The target is an oxidoreductase FAD/NAD(P)-binding domain protein from Pseudomonadota.

Target sequence: MLGEADANRRYVLIATGTGVTPYRAMLPQLAAQMRARGVEAVLLYGARSESELLYGAEFEAFAAAHAGFRFVPCFSRGARAQPRAHDRLGYVQTVLPELTPDPSGDIAYLCGNPNMVDQSFEALKLAGLPIQHIRREKYVSSR

Starting binder: GLKVKKLTAEEIVKYGDKLSAKELGKVIFKVTPKEYERLSEKEQRRFDRIHMRMMEQRLRDLNQ

Here is the predicted structure of the unmutated complex.
């Protein structure tokens, strides 16, 4: 999934719904890339509420174990019962500018509902990322 | 020609490893978090791996 010849400084992983499942599967490769070349990663994961946030505890644990990995859950229907400092309110595409996308250092992955993918893709293009560094998959979802 | 396939979470788990690279590039699925959570943990791990292969295949197709 992650390219062996990738030379980026940061992976920006963006998901909604079950679009997060490839990123969970990537975590061992990501850890290896972090050890091998010091790449960073941020996961922006949108859900309506905590009950729809797949693998939340697993991503929290991975972030605690790997200083170069940030987990940013984005809740569109309001804060979770025990809010964390890294939580955001709103849609991932609205939060994305806070990451300051870097056209020379970022490779982005987009996986989720079509509106999120299309809007995030356009935002990353406008930020200057080359199209080959915006890796995307759309699927039909409840959103 | 190869048809676009729409697969459920259960079909992905059951048949996804049997899909060729060409078929993986054309699969569409409708899966909600609730449907996914009904899968066993072992089935979820299989789904995750197959979904990763689908995304990888789409990246290969974009580079053609």
């Amino acid at each position: 999934m992650l390219g062996e010849a990738d030379a980026n400084r940061r992976y920006v992983l963006i998901a909604t719904g079950t679009g997060v499942t490839p990123y969970r599967a990537m975590l061992p490769q990501l850890a290896a890339q972090m050890r091998a070349r010091g790449v960073e990663a941020v996961l922006l994961y949108g859900a309506r509420s905590e009950s729809e946030l797949l693998y939340g505890a697993e991503f929290e644990a991975f972030a605690a174990a790997h200083a170069g990995f940030r987990f940013v859950p984005c809740f569109s229907r309001g804060a979770r019962a025990q809010p964390r400092a890294h939580d955001r309110l709103g849609y991932v595409q609205t939060v994305l500018p806070e990451l300051t996308p870097d056209p020379s250092g970022d490779i982005a992955y987009l996986c989720g509902n079509p509106n999120m993918v299309d809007q995030s893709f356009e935002a990353l293009k406008l930020a200057g990322l080359p199209i080959q560094h915006i890796r995307r998959e759309k699927y039909v979802s409840s959103r | 020609g190869l048809k676009v396939k729409k697969l459920t979470a259960e079909e992905i788990v059951k048949y996804g490893d049997k899909l060729s690279a060409k078929e993986l590039g054309k699969v569409i699925f409708k899966v909600t978090p609730k449907e996914y959570e009904r899968l066993s943990e072992k089935e979820q791990r299989r789904f995750d791996r197959i979904h990763m292969r689908m995304m990888e295949q789409r990246l290969r197709d974009l580079n053609q």

Every structure and every change in binding described here was computed, and none was measured.

## Candidate 1: Met52Arg

The binder's Met52 lay against the target's Met1, Pro22, Ala25 and Met26. Replacing it with arginine ranked worse than the starting design, and the model could not place the variant with confidence. This patch is nonpolar, so it probably offered little to make up for burying a charge.

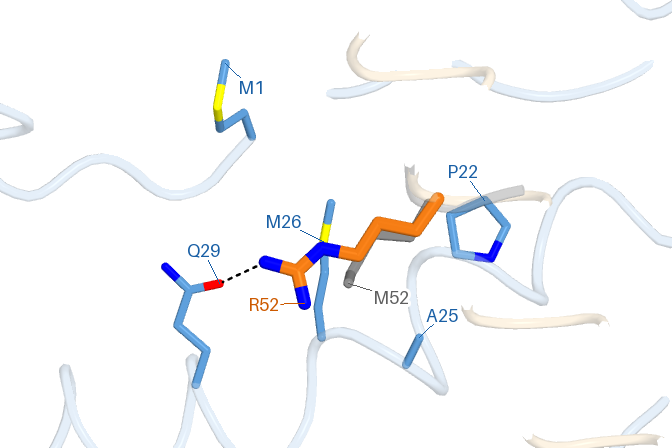
Met52Arg near the target's Met1, Pro22, Ala25 and Met26, with the old side chain in gray, the new one in orange and target residues in blue. Dashes in these pictures mark polar contacts in a single prediction; a bond that most other predictions lack is treated as absent in the text.

## Candidate 2: His51Phe

His51 of the binder formed a hydrogen bond to the target's Thr21 and rested on Pro22. Phenylalanine here was predicted to diminish binding, and no reliable complex emerged. It keeps a flat ring but lacks histidine's nitrogens, which suggests that the hydrogen bond mattered.

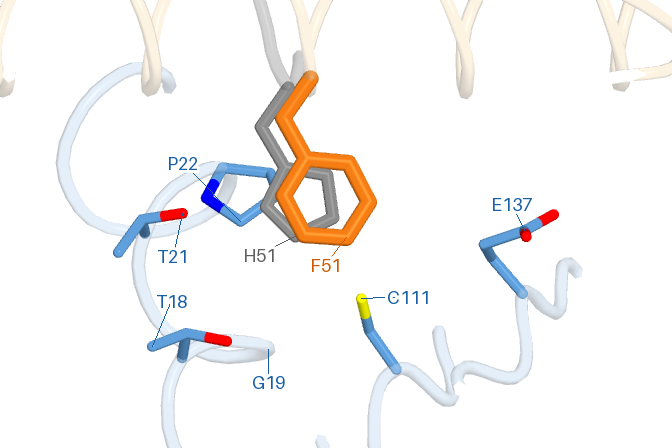
His51Phe with the target's Thr21, Pro22 and Glu137.

## Candidate 3: Val31Arg

Val31, in a binder loop, touched the target's Thr18 and hydrogen-bonded to it through the backbone. With arginine, the modelled interaction got weaker and the binder's placement became uncertain. A long, charged side chain may have kept the loop from approaching Thr18.

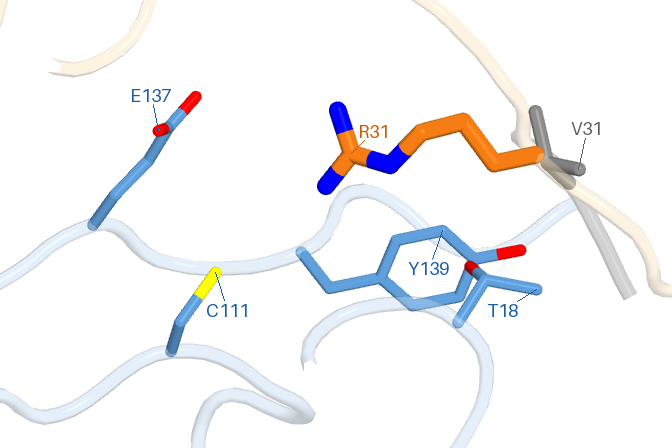
Val31Arg beside the target's Thr18, Glu137 and Tyr139.

## Candidate 4: Leu59Gln

Leu59, late in the binder's last helix, leaned on the target's Arg135. The glutamine replacement ranked better and became the running best. Gln59 still touched Arg135, while the binder's Val31, Pro33 and Met55 lost packing against the target's Thr18, Leu54 and Tyr23, respectively. These contacts did not explain the gain.

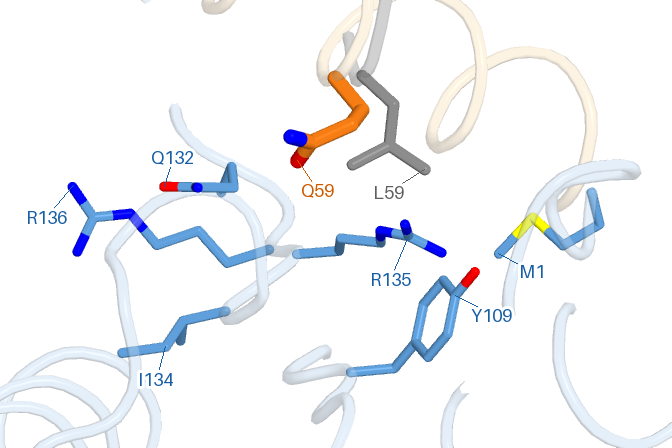
Leu59Gln with the target's Tyr109, Arg135 and Arg136.

## Candidate 5: Asp48His

The binder's Asp48 sat against the target's Thr21 and formed a salt bridge with Arg24. By the model, the histidine variant was far less likely to bind than the running best, and it had no dependable binding arrangement. Losing the negative charge opposite Arg24 was a plausible cause.

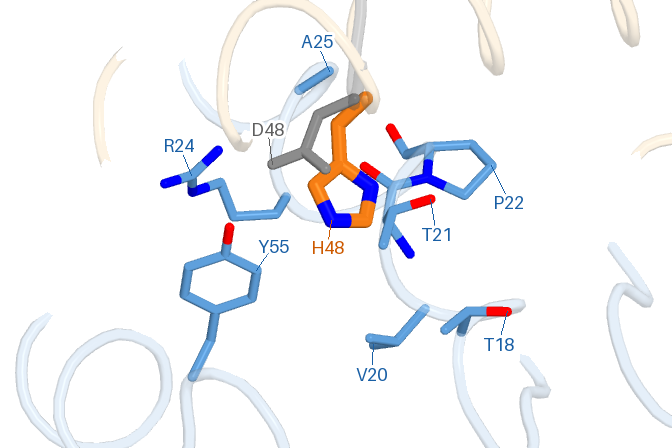
Asp48His laid onto the earlier design's pose, near the target's Thr21, Arg24 and Tyr55.

## Candidate 6: Met52Arg

This replacement came up again, now with Gln59 present and the binder's Met52 still nestled among the target's Met1, Pro22, Ala25 and Met26. It ranked far worse, again without a trustworthy complex. The same direction in both backgrounds supported the idea that this patch disfavors a positive charge.

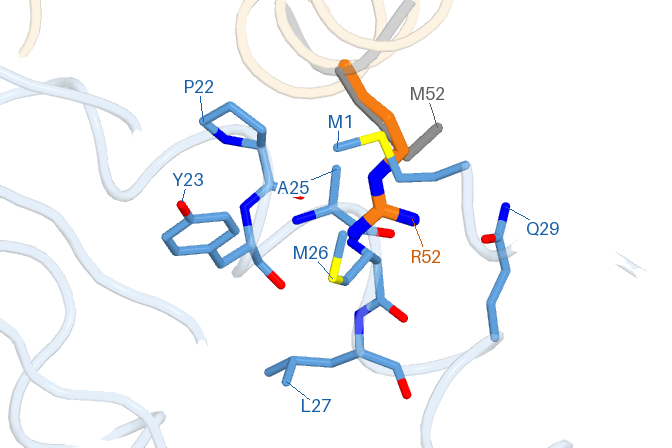
Met52Arg laid onto the earlier design's pose, among the target's Met1, Pro22, Ala25 and Met26.

## Candidate 7: Asp48Glu

Glutamate lengthened the binder side chain that met the target's Thr21 and Arg24. Predicted binding stayed about the same, so Asp48 was retained. Glu48 kept both the Thr21 contact and the salt bridge, and also reached the target's Ala25, with some contacts gained and lost elsewhere. Preserving the charge apparently made the extra length tolerable.

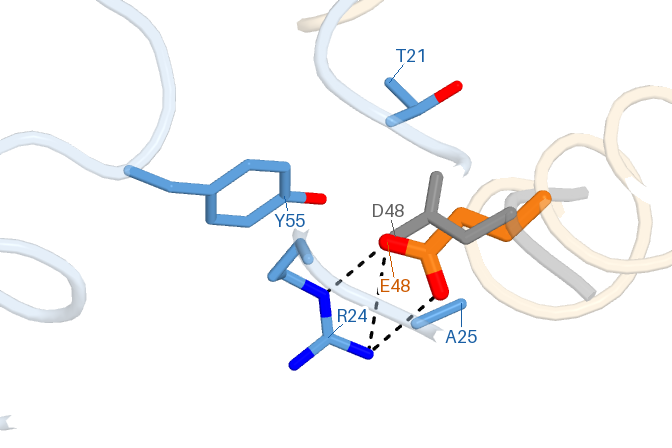
Asp48Glu with the target's Thr21, Arg24, Ala25 and Tyr55.

## Candidate 8: Asp48Leu

Leucine, similar in shape to aspartate but nonpolar, replaced the binder's Asp48 opposite the target's Thr21 and Arg24. The modelled interaction got much weaker, and the complex could not be confidently predicted. Taken with histidine and glutamate, this pointed to charge as more important than exact shape.

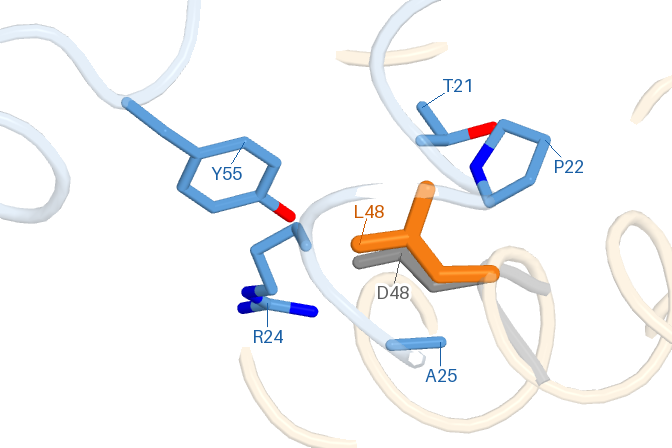
Asp48Leu laid onto the earlier design's pose, near the target's Thr21, Arg24 and Tyr55.

## Candidate 9: Glu37Lys

The binder's Glu37, in the helix after the Val31 loop, touched the target's Leu54. Lysine was predicted to boost binding and joined Gln59 in the running best.

Lys37 kept the Leu54 contact and added a hydrogen bond to the backbone of the target's Ser51, while the binder's Pro33 gained contact with the target's Gly17. Unlike glutamate, lysine can donate a hydrogen bond to a backbone carbonyl. Its positive charge may also have suited the target's nearby Glu52.

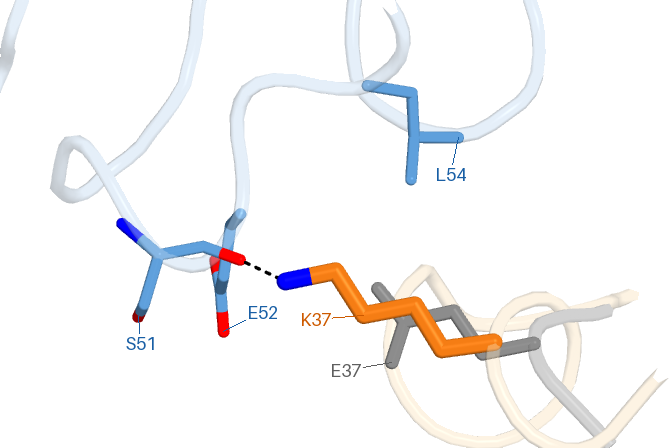
Glu37Lys beside the target's Ser51, Glu52 and Leu54.

## Candidate 10: Gln44Val

Gln44, in the binder's last helix, only grazed the target's Tyr55. With valine there, the design ranked far worse.

Val44 was just as marginal a contact, but its surroundings changed. The binder's Phe47 and Asp48 lost contact with the target's Thr21, and Asp48 lost a hydrogen bond it had been making to Tyr55. The binder's Ile28 and Met54 gained contacts with the target's Tyr139 and Glu137, respectively. Valine branches close to the backbone and suits helices poorly, so it may have disturbed this stretch.

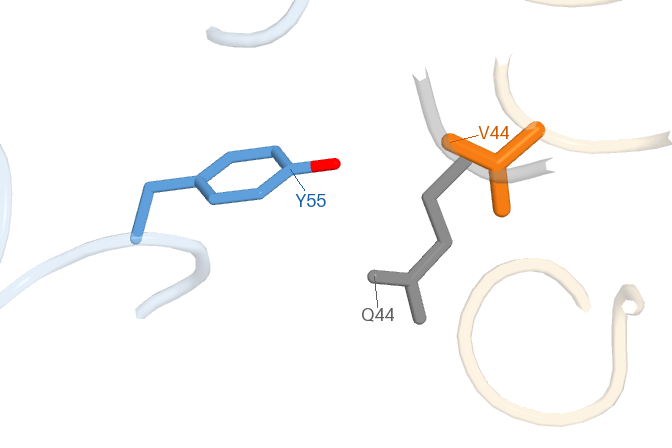
Gln44Val near the target's Tyr55.

## Candidate 11: Gln59Leu

This replacement restored the binder's original leucine where Gln59 had been touching the target's Arg135. By the model, the design became more likely to bind, and it took over as the running best.

Leu59 now reached the target's Tyr109 and Arg136 as well as Arg135, and this broader packing may have helped. Since the opposite swap had ranked better before Lys37 arrived, the preference here may depend on how the rest of the binder sits.

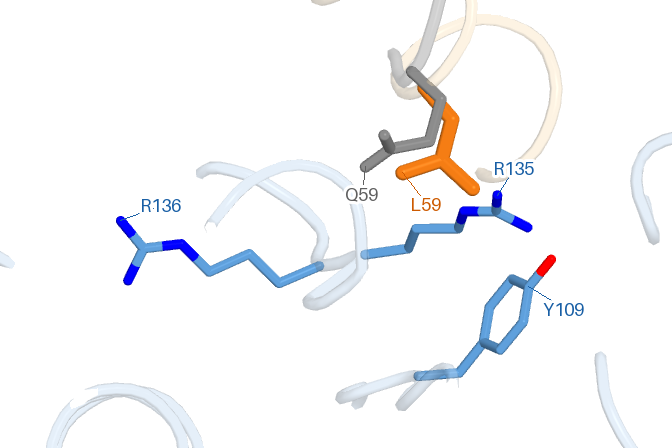
Gln59Leu with the target's Tyr109, Arg135 and Arg136.

## Candidate 12: Arg45Phe

The binder's Arg45 formed a salt bridge with the target's Glu58, but also lay against the like-charged Arg24. Phenylalanine ranked about level with the running best and was not kept. It retained the Arg24 contact and removed both charge interactions, so the lost attraction and the relieved repulsion may have cancelled.

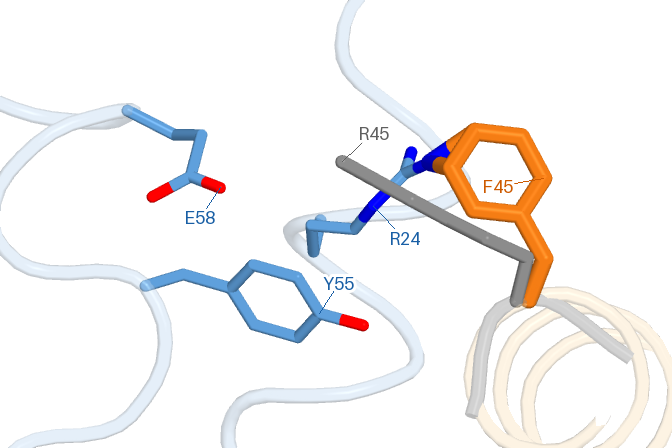
Arg45Phe with the target's Arg24, Tyr55 and Glu58.

## Candidate 13: Arg45Lys

Lysine put a different positive group in place of the binder's Arg45, near the target's Arg24 and Glu58. The modelled interaction hardly changed, and arginine stayed. Lys45 made no salt bridge and merely brushed the target's Arg24 and Tyr55. As with phenylalanine, the position seemed to contribute little on balance.

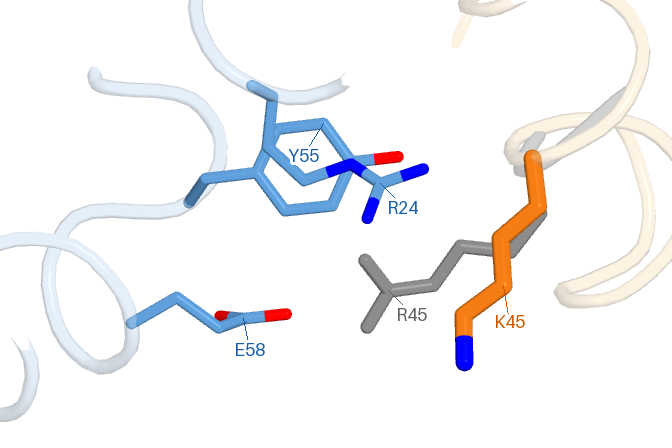
Arg45Lys with the target's Arg24, Tyr55 and Glu58.

## Candidate 14: Lys37Arg

The binder's Lys37 touched the target's Leu54 and hydrogen-bonded to the Ser51 backbone. Arginine ranked about the same, leaving lysine in place. Arg37 kept both interactions and added a hydrogen bond to the backbone of the target's Leu53. Either long, positive donor appeared to be enough.

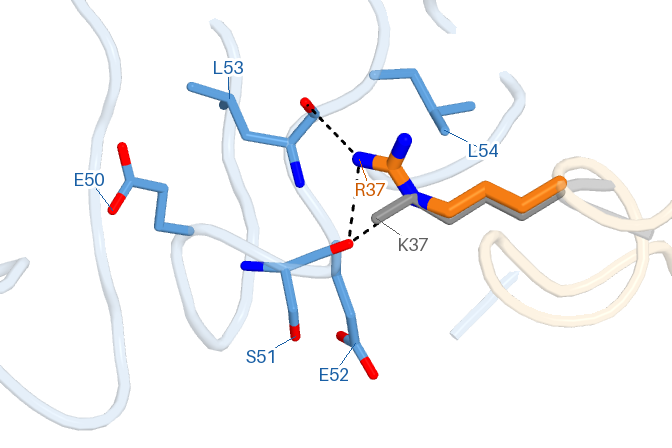
Lys37Arg beside the target's Ser51, Leu53 and Leu54.

## Candidate 15: Leu62Ile

Leu62, near the binder's C-terminus, made only glancing contact with the target's Arg136. Isoleucine left predicted binding essentially unchanged and was not carried forward. It skimmed Arg136 in the same way, as might be expected for a conservative swap at the rim.

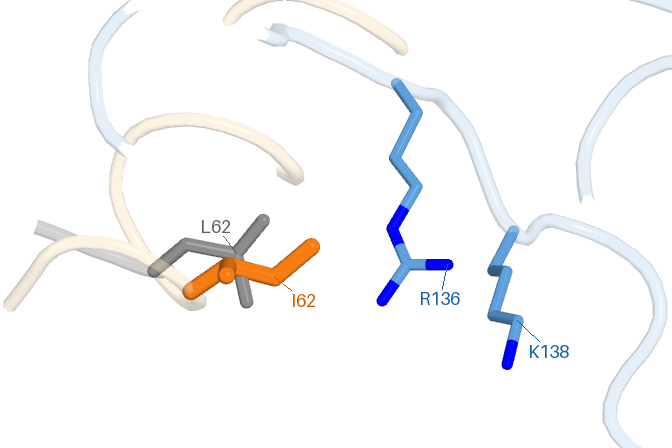
Leu62Ile near the target's Arg136 and Lys138.

## Candidate 16: Tyr36Phe

The binder's Tyr36 was surrounded by the target's Thr18, Thr21, Leu54 and Tyr55, and hydrogen-bonded to Tyr55. Phenylalanine was predicted to boost binding and entered the running best.

Phe36 kept those neighbors but gave up the hydrogen bond. The ring was probably the useful part, and the hydroxyl's bond may not have repaid the cost of taking it out of water.

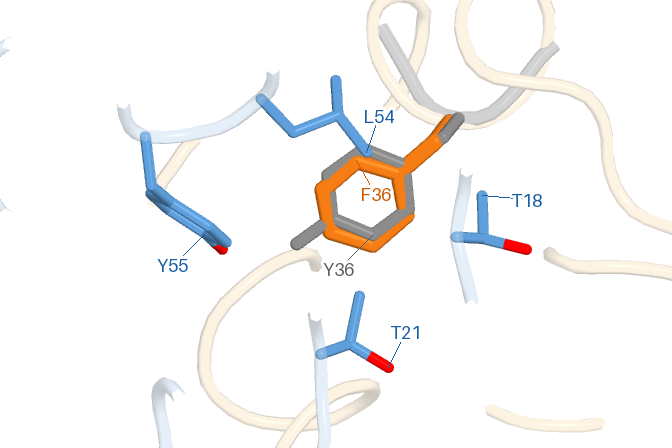
Tyr36Phe among the target's Thr18, Thr21, Leu54 and Tyr55.

## The final design

The best design overall was Tyr36Phe/Glu37Lys, with position 59 back at leucine. It ranked far better than the start, and its interface was predicted with confidence.

Final binder: GLKVKKLTAEEIVKYGDKLSAKELGKVIFKVTPKEFKRLSEKEQRRFDRIHMRMMEQRLRDLNQ

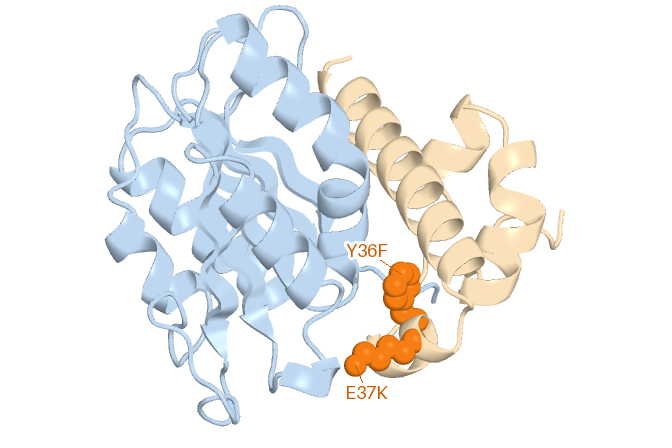
The final complex, with the target in pale blue, the binder in pale orange and the changed side chains, Phe36 and Lys37, as orange spheres.

## What this target wants

The predictions favored a binder that covers the target's Thr18 to Met26 stretch and the neighboring Leu54 and Tyr55. On the binder, that meant a nonpolar aromatic ring at 36, lysine or arginine at 37 to reach the target's Ser51 backbone, and methionine at 52 for the nonpolar patch. Compact Val31 and hydrogen-bonding His51 were each preferred to the one alternative tried.

Binder position 48 favored aspartate or glutamate near the target's Arg24, although the final model showed Asp48 touching Arg24 without a salt bridge and hydrogen-bonding to Tyr55. Positions 45 and 62 tolerated the replacements tried, while the choice at 59 seemed to depend on context.

The predictions argued against arginine at binder positions 31 and 52, phenylalanine at 51, and losing the acid at 48. They also disfavored valine at 44, where a residue that scarcely met the target may still have helped hold its neighbors in place.